The surface this nanobody covers on its target, a YchJ family protein from Kiloniella sp., spans helices and neighbouring strands, mixing hydrophobic side chains with charged ones. Every structure and binding effect described here comes from computation rather than measurement.

Target sequence: MVETEMCPCGAGDPYDVCCCRFHSGLALPETAEQLMRSRYSAYVKQDVSYLRATLWPQYQKSFNELGTLLRAQDSRWLGLEVIASDRGQVTDKEGSVVFVARSVVNGVAHEQREKSLFRKKGRQWYYVKALSE

Starting nanobody: DVQLVESGGGLVQPGGSLRLSCAASESDFASQLMAWYRQGPGEQRELVAFISVARRIGYADSVKGRFTISRDNAKNMVYLLMSNLRPEDTAVYYCNRDNKDPWGQGTQVTVSS

Numbering is sequential along each chain, not by an antibody scheme. All mutations are in the binder. Each variant is built on the best design so far, initially the starting nanobody, and is dropped unless stated otherwise.

Problem: True or false: the F50H, D101R variant is predicted to bind less tightly than the starting design.

Solution: True, far less tightly, with no reliable pose. In CDR2, F50 originally lies across target N64, L66, G67 and L70, a largely nonpolar patch that may suit histidine poorly. In CDR3, arginine replaces the salt-bridge partner of target K129 with a like charge. Either change could be responsible.

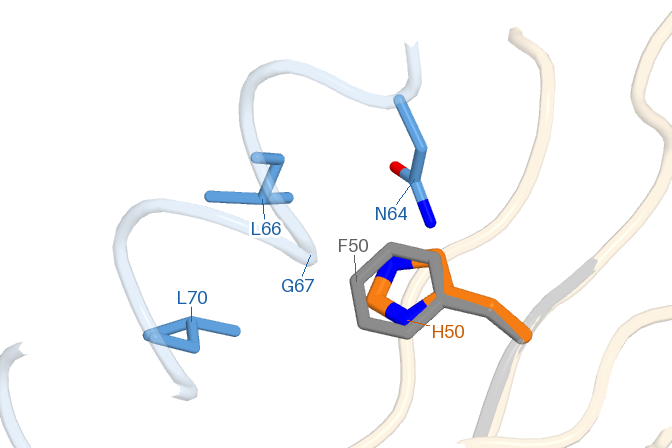
F50H laid onto the earlier pose beside target N64, L66, G67 and L70, with the old side chain gray, the new one orange and target residues blue. Dashes in these pictures mark polar contacts in a single prediction; only those that persist from model to model count as bonds in the text.

Problem: Could you tell me whether F50V with A54S is predicted to bind more tightly or more loosely?

Solution: More loosely. Valine reaches only target L66 and L70, and the binder shifts. Serine in CDR2 hydrogen-bonds to target D74, which alanine simply rests against, but binder S31 loses its hold on target H110. The new bonds apparently fail to repay the lost contacts.

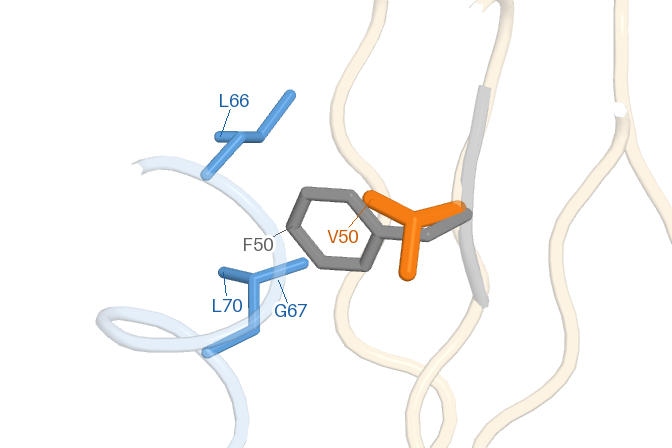
F50V near target L66, G67 and L70, with the old binder laid onto the new pose.

Problem: Would adopting A54L with D101E improve predicted binding?

Solution: No, it is a setback. Leucine adds contact with target N106, but the longer glutamate touches target K129 without forming the salt bridge. Binder S31 also loses its hydrogen bond to target H110, and V53 its contact there.

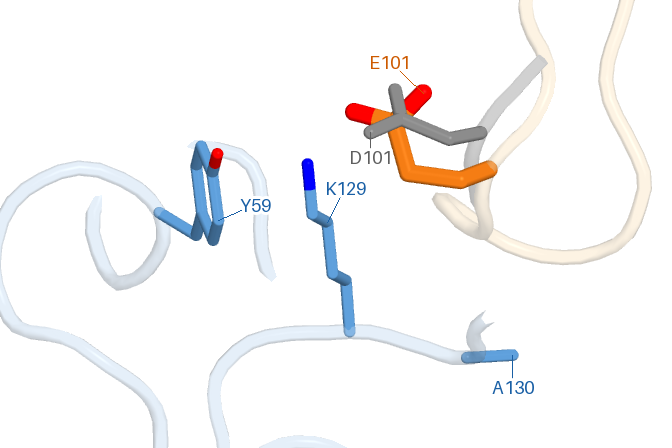
D101E near target Y59, K129 and A130.

Problem: True or false: R56S with D98E weakens predicted binding.

Solution: True, severely, and no dependable pose emerges. R56 in CDR2 lays its long chain on target L70 and pairs its charge with target D74, a double role that short, neutral serine is unlikely to fill. D98 in CDR3 only grazes target N64 and T68, though lengthening it could also hurt.

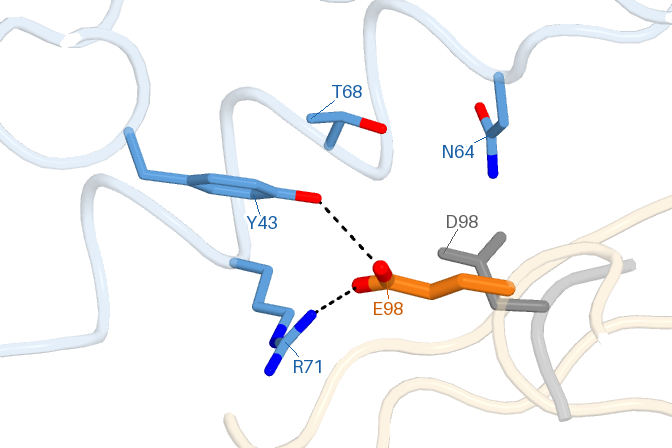
D98E near target Y43, N64, T68 and R71.

Problem: Is D28M with K100S expected to bind more tightly or more loosely?

Solution: More tightly, and both mutations are carried forward. Methionine in CDR1 and serine in CDR3 merely brush the target, and the salt bridge from K100 to target E114 disappears. The binder shifts, however: its R97 now pairs with target E114, its S31 makes a backbone hydrogen bond to target R71, and its V2 meets target S132. This resettling may explain the gain, despite costing the D101 salt bridge and the hydrogen bond to target H110.

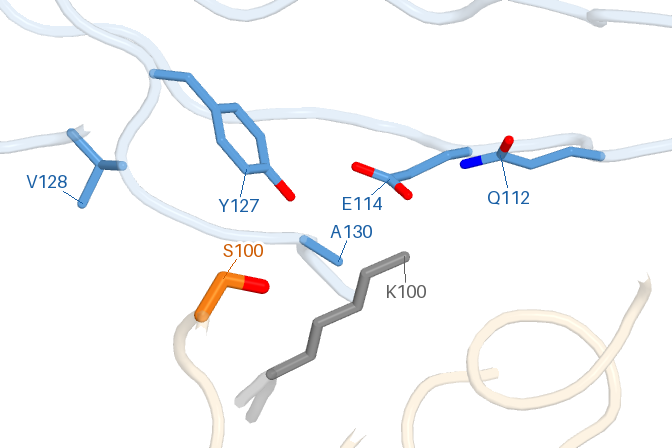
K100S near target Q112, E114, Y127, V128 and A130.

Problem: Would switching to S27N with R56Q improve on the best design so far in the prediction?

Solution: No, it falls behind. Glutamine still leans on target L70 but has no charge to offer target D74, a plausible cause. Position 27 in CDR1 loses only a faint contact, and a new salt bridge between binder D98 and target R71 does not rescue the variant.

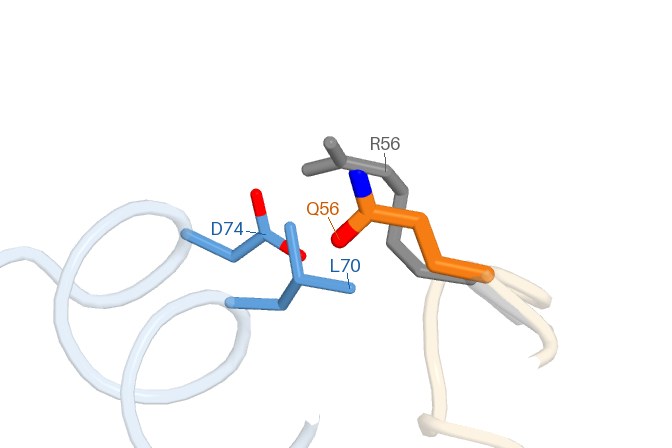
R56Q beside target L70 and D74.

Problem: True or false: S31L with F50V is predicted to loosen binding.

Solution: True, by a wide margin. Leucine in CDR1 gives up serine's contacts with target R71 and H110, while valine no longer reaches target N64. The binder moves, and its R97 parts from target E114 and Y127.

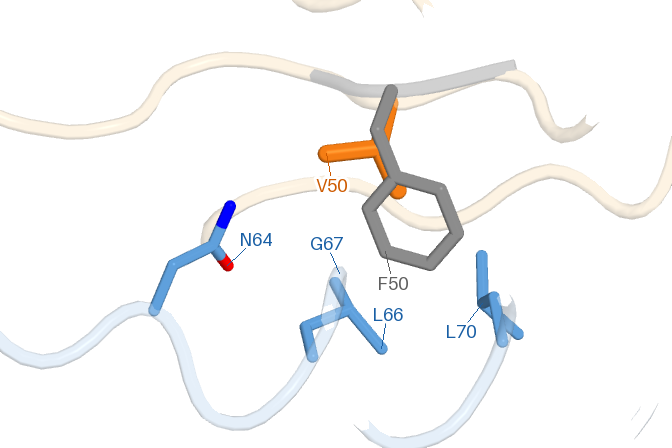
F50V near target N64, L66, G67 and L70, with the old binder laid onto the new pose.

Problem: Would you say L33M with V53L binds more tightly or more loosely in the model?

Solution: More loosely. Methionine in CDR1 keeps target G67 and adds N64, while leucine in CDR2 keeps target V105 and adds H110. Only the touch between binder V2 and target S132 is lost, so the contacts do not readily explain the decline.

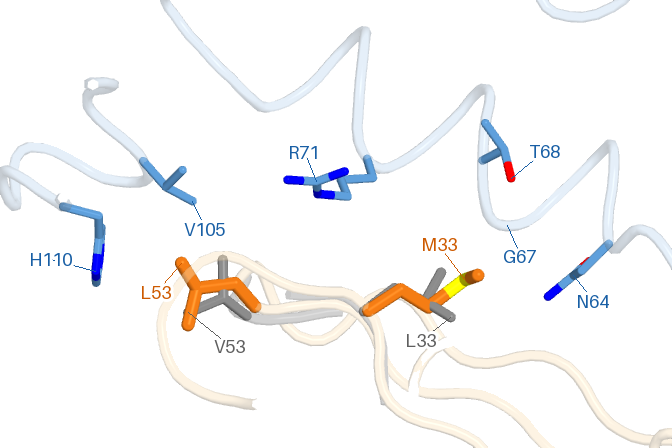
L33M and V53L near target N64, G67, V105 and H110.

Problem: Would taking up R97G with D101Y improve predicted binding?

Solution: No, it is a sideways move. Both CDR3 positions disengage: 97 from target E114 and Y127, and 101 from target Y59 and K129. New contacts from binder M28 to target R113 and from binder S31 to target H110 may compensate. The R97 salt bridge appears dispensable here.

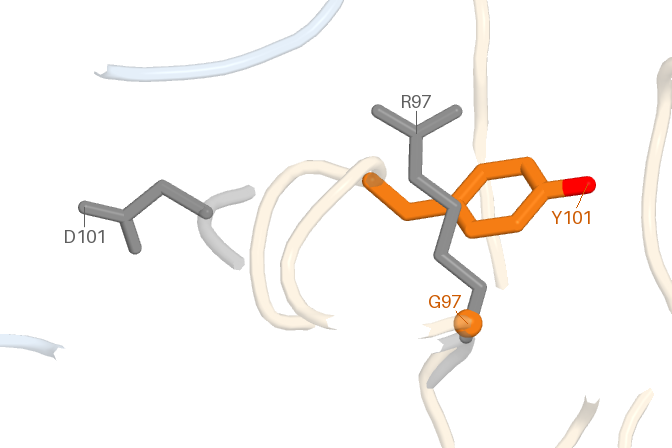
D101Y and R97G, with the old binder laid onto the new pose and no target residue near enough to draw.

Problem: True or false: F50V with R56N is expected to bind less tightly than the best design so far.

Solution: True, much less tightly, and the model cannot place the binder with confidence. The variant removes both the ring covering the target helix and the charge facing target D74, probably undermining the grip of CDR2.

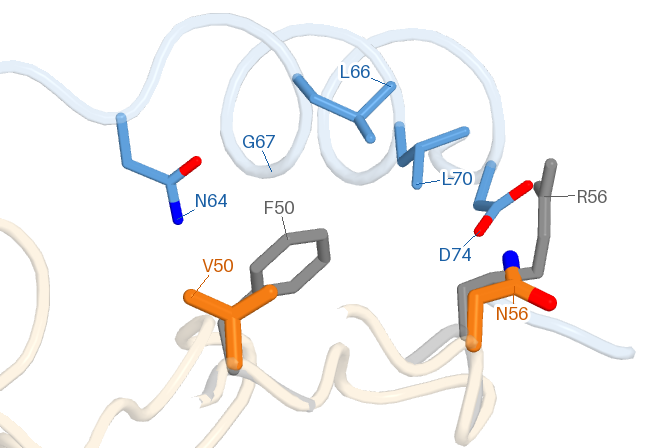
F50V and R56N laid onto the earlier pose near target L66, G67, L70 and D74.

Problem: Can you tell me whether F50V with N99G tightens or loosens predicted binding?

Solution: It loosens it greatly, leaving no trustworthy pose. Glycine removes a CDR3 side chain at target S62, where N99 makes a hydrogen bond. Since F50V has already accompanied several losses, the glycine need not be at fault.

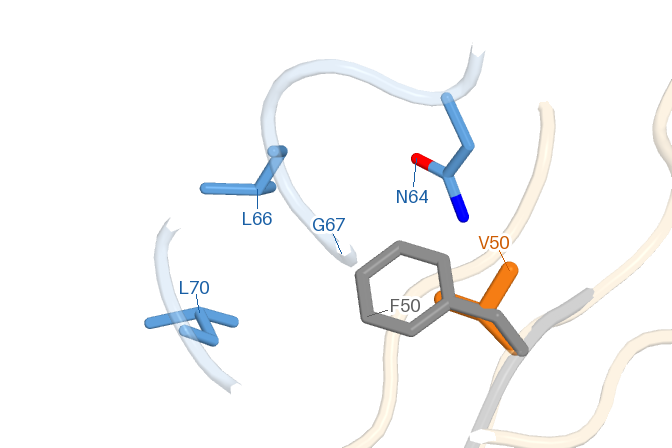
F50V laid onto the earlier pose near target N64, L66, G67 and L70.

Problem: Would F50L with R97Y be a predicted improvement?

Solution: No, a large setback. Leucine retains target L66 and L70 but misses N64 and G67, suggesting that hydrophobicity alone cannot replace a flat ring. Tyrosine abandons target E114 and Y127 and only skims R71. The binder shifts, gaining hydrogen bonds to target D74 while its S31 loses target R71 and H110.

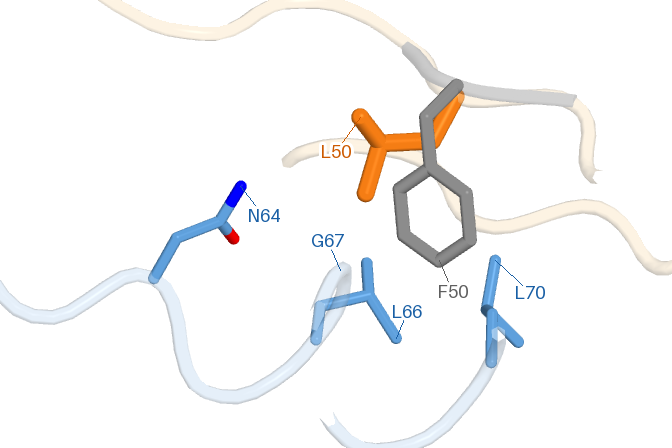
F50L near target N64, L66, G67 and L70, with the old binder laid onto the new pose.

Problem: True or false: F50S with R97I reduces computed affinity.

Solution: True, sharply, and the pose is uncertain. Small, polar serine can hardly cover the target's leucines, and isoleucine cannot pair with target E114. Because an earlier variant tolerates losing R97, the missing phenylalanine is the likelier cause.

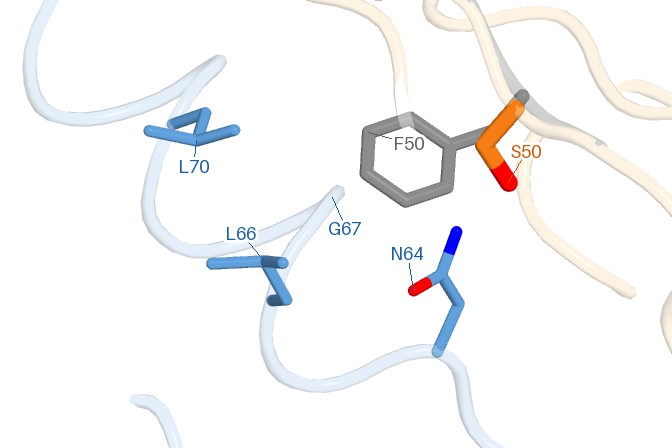
F50S laid onto the earlier pose near target N64, L66, G67 and L70.

Problem: Should we expect S31T with L33Q to bind more tightly or more loosely?

Solution: More loosely, the model predicts. Threonine keeps target H110 but loses the backbone hydrogen bond to target R71. Glutamine still meets target G67, putting a polar group where leucine may fit better, and binder V53 slips off target V105.

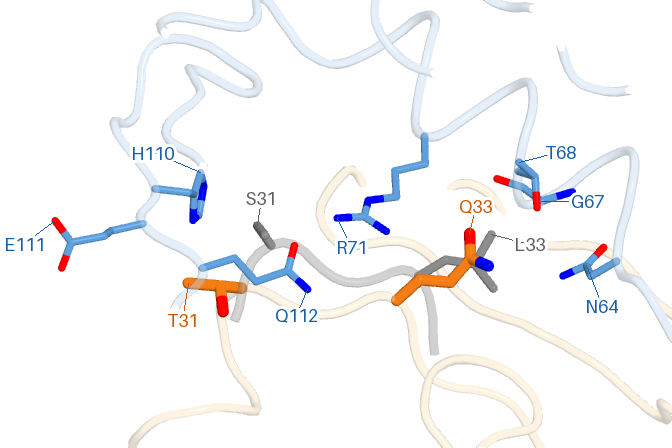
S31T and L33Q near target G67, R71 and H110.

Problem: Would moving to Q32G with A54S improve modelled binding?

Solution: No, it is a major step back. Glycine loses the hydrogen bond from Q32 to target Q112 and may make CDR1 more flexible; neighbouring binder S31 leaves target H110. Serine again hydrogen-bonds to target D74, again without a net gain.

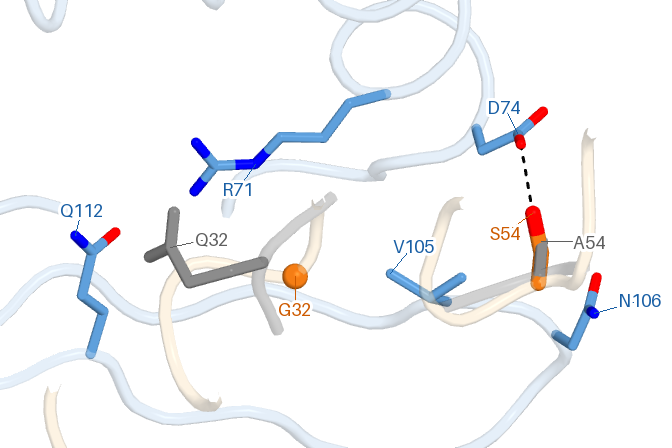
A54S and Q32G near target D74, V105 and Q112.

Problem: True or false: S31L with S100K lowers predicted affinity.

Solution: True. Leucine spreads over target H110, E111 and Q112, but the backbone hydrogen bond to target R71 is gone. The restored lysine settles against target Y127, while binder R97 loses its hydrogen bond to that tyrosine, perhaps through crowding.

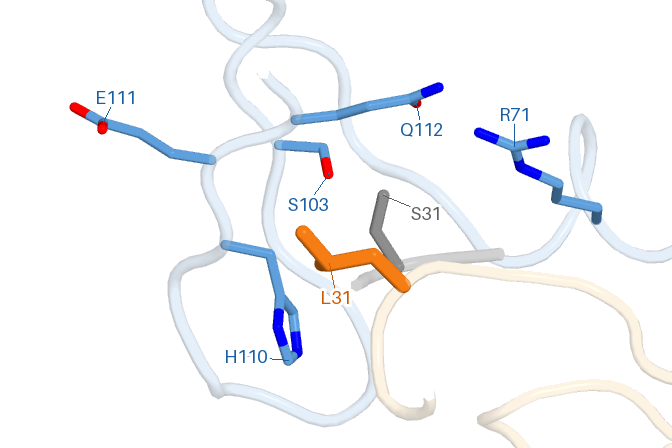
S31L near target R71, H110, E111 and Q112.

Problem: Is predicted binding tighter or looser for A30V with S100R?

Solution: Looser. Valine in CDR1 makes only glancing contacts. Arginine reaches target Y59 and Y127 but brings its positive charge close to target R39, and repulsion may outweigh the added packing.

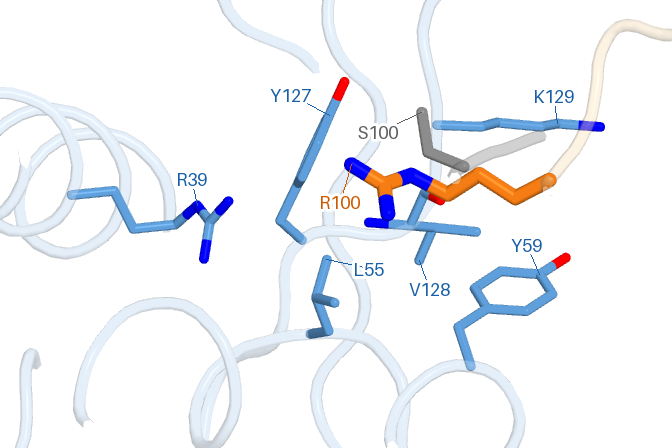
S100R near target R39, Y59 and Y127.

Problem: Would replacing the best design so far with its N99G, D101A variant improve predicted binding?

Solution: Yes, greatly, and both mutations are kept. Glycine hydrogen-bonds to target S62 through its backbone. Alanine gives up aspartate's hydrogen bond to target Y59 but nestles against both Y59 and K129. Binder framework residue Y37 now engages target S62, and binder L33 reaches target N64. Smaller CDR3 side chains may allow a closer fit, though neither mutation is tested alone.

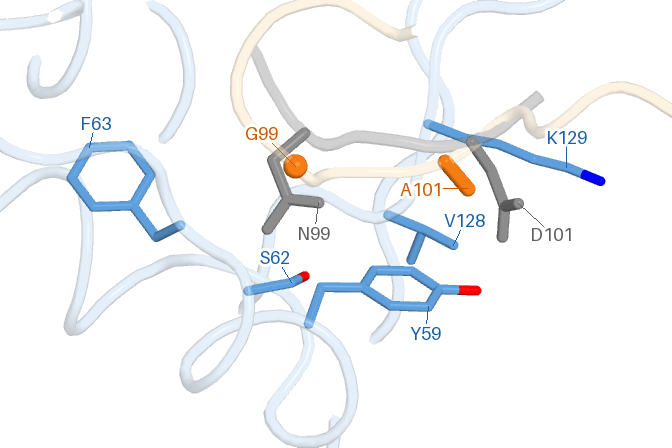
D101A and N99G near target Y59, S62, F63 and K129.

The best design overall carries D28M, N99G, K100S and D101A. It has a confidently modelled interface and is predicted to bind far better than the start.

Final sequence: DVQLVESGGGLVQPGGSLRLSCAASESMFASQLMAWYRQGPGEQRELVAFISVARRIGYADSVKGRFTISRDNAKNMVYLLMSNLRPEDTAVYYCNRDGSAPWGQGTQVTVSS

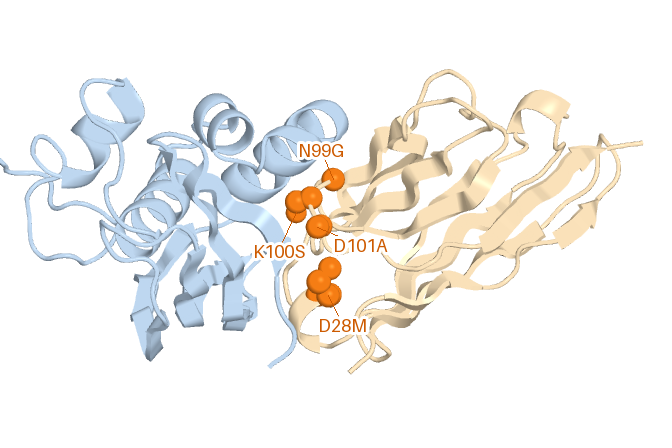
The final complex, with the target pale blue, the binder pale orange and side chains that differ from the start as orange spheres.

For this target, the predictions favor phenylalanine at binder position 50, covering target N64, L66, G67 and L70, and arginine at 56, spanning target L70 and D74. Every variant replacing either fares worse, although each carries a second mutation. They also favor keeping binder S31 by target R71 and H110, Q32 by target Q112, and the nonpolar L33, V53 and A54 at their present sizes.

In CDR3, they favor small residues: glycine at 99 beside target S62, serine at 100, and alanine at 101 against target Y59 and K129. Binder R97 pairs with target E114 but seems less essential, and M28 has no clear role of its own. The predictions argue against long, positive side chains at 100, and against trading the ring at 50 for extra hydrogen bonds to target D74.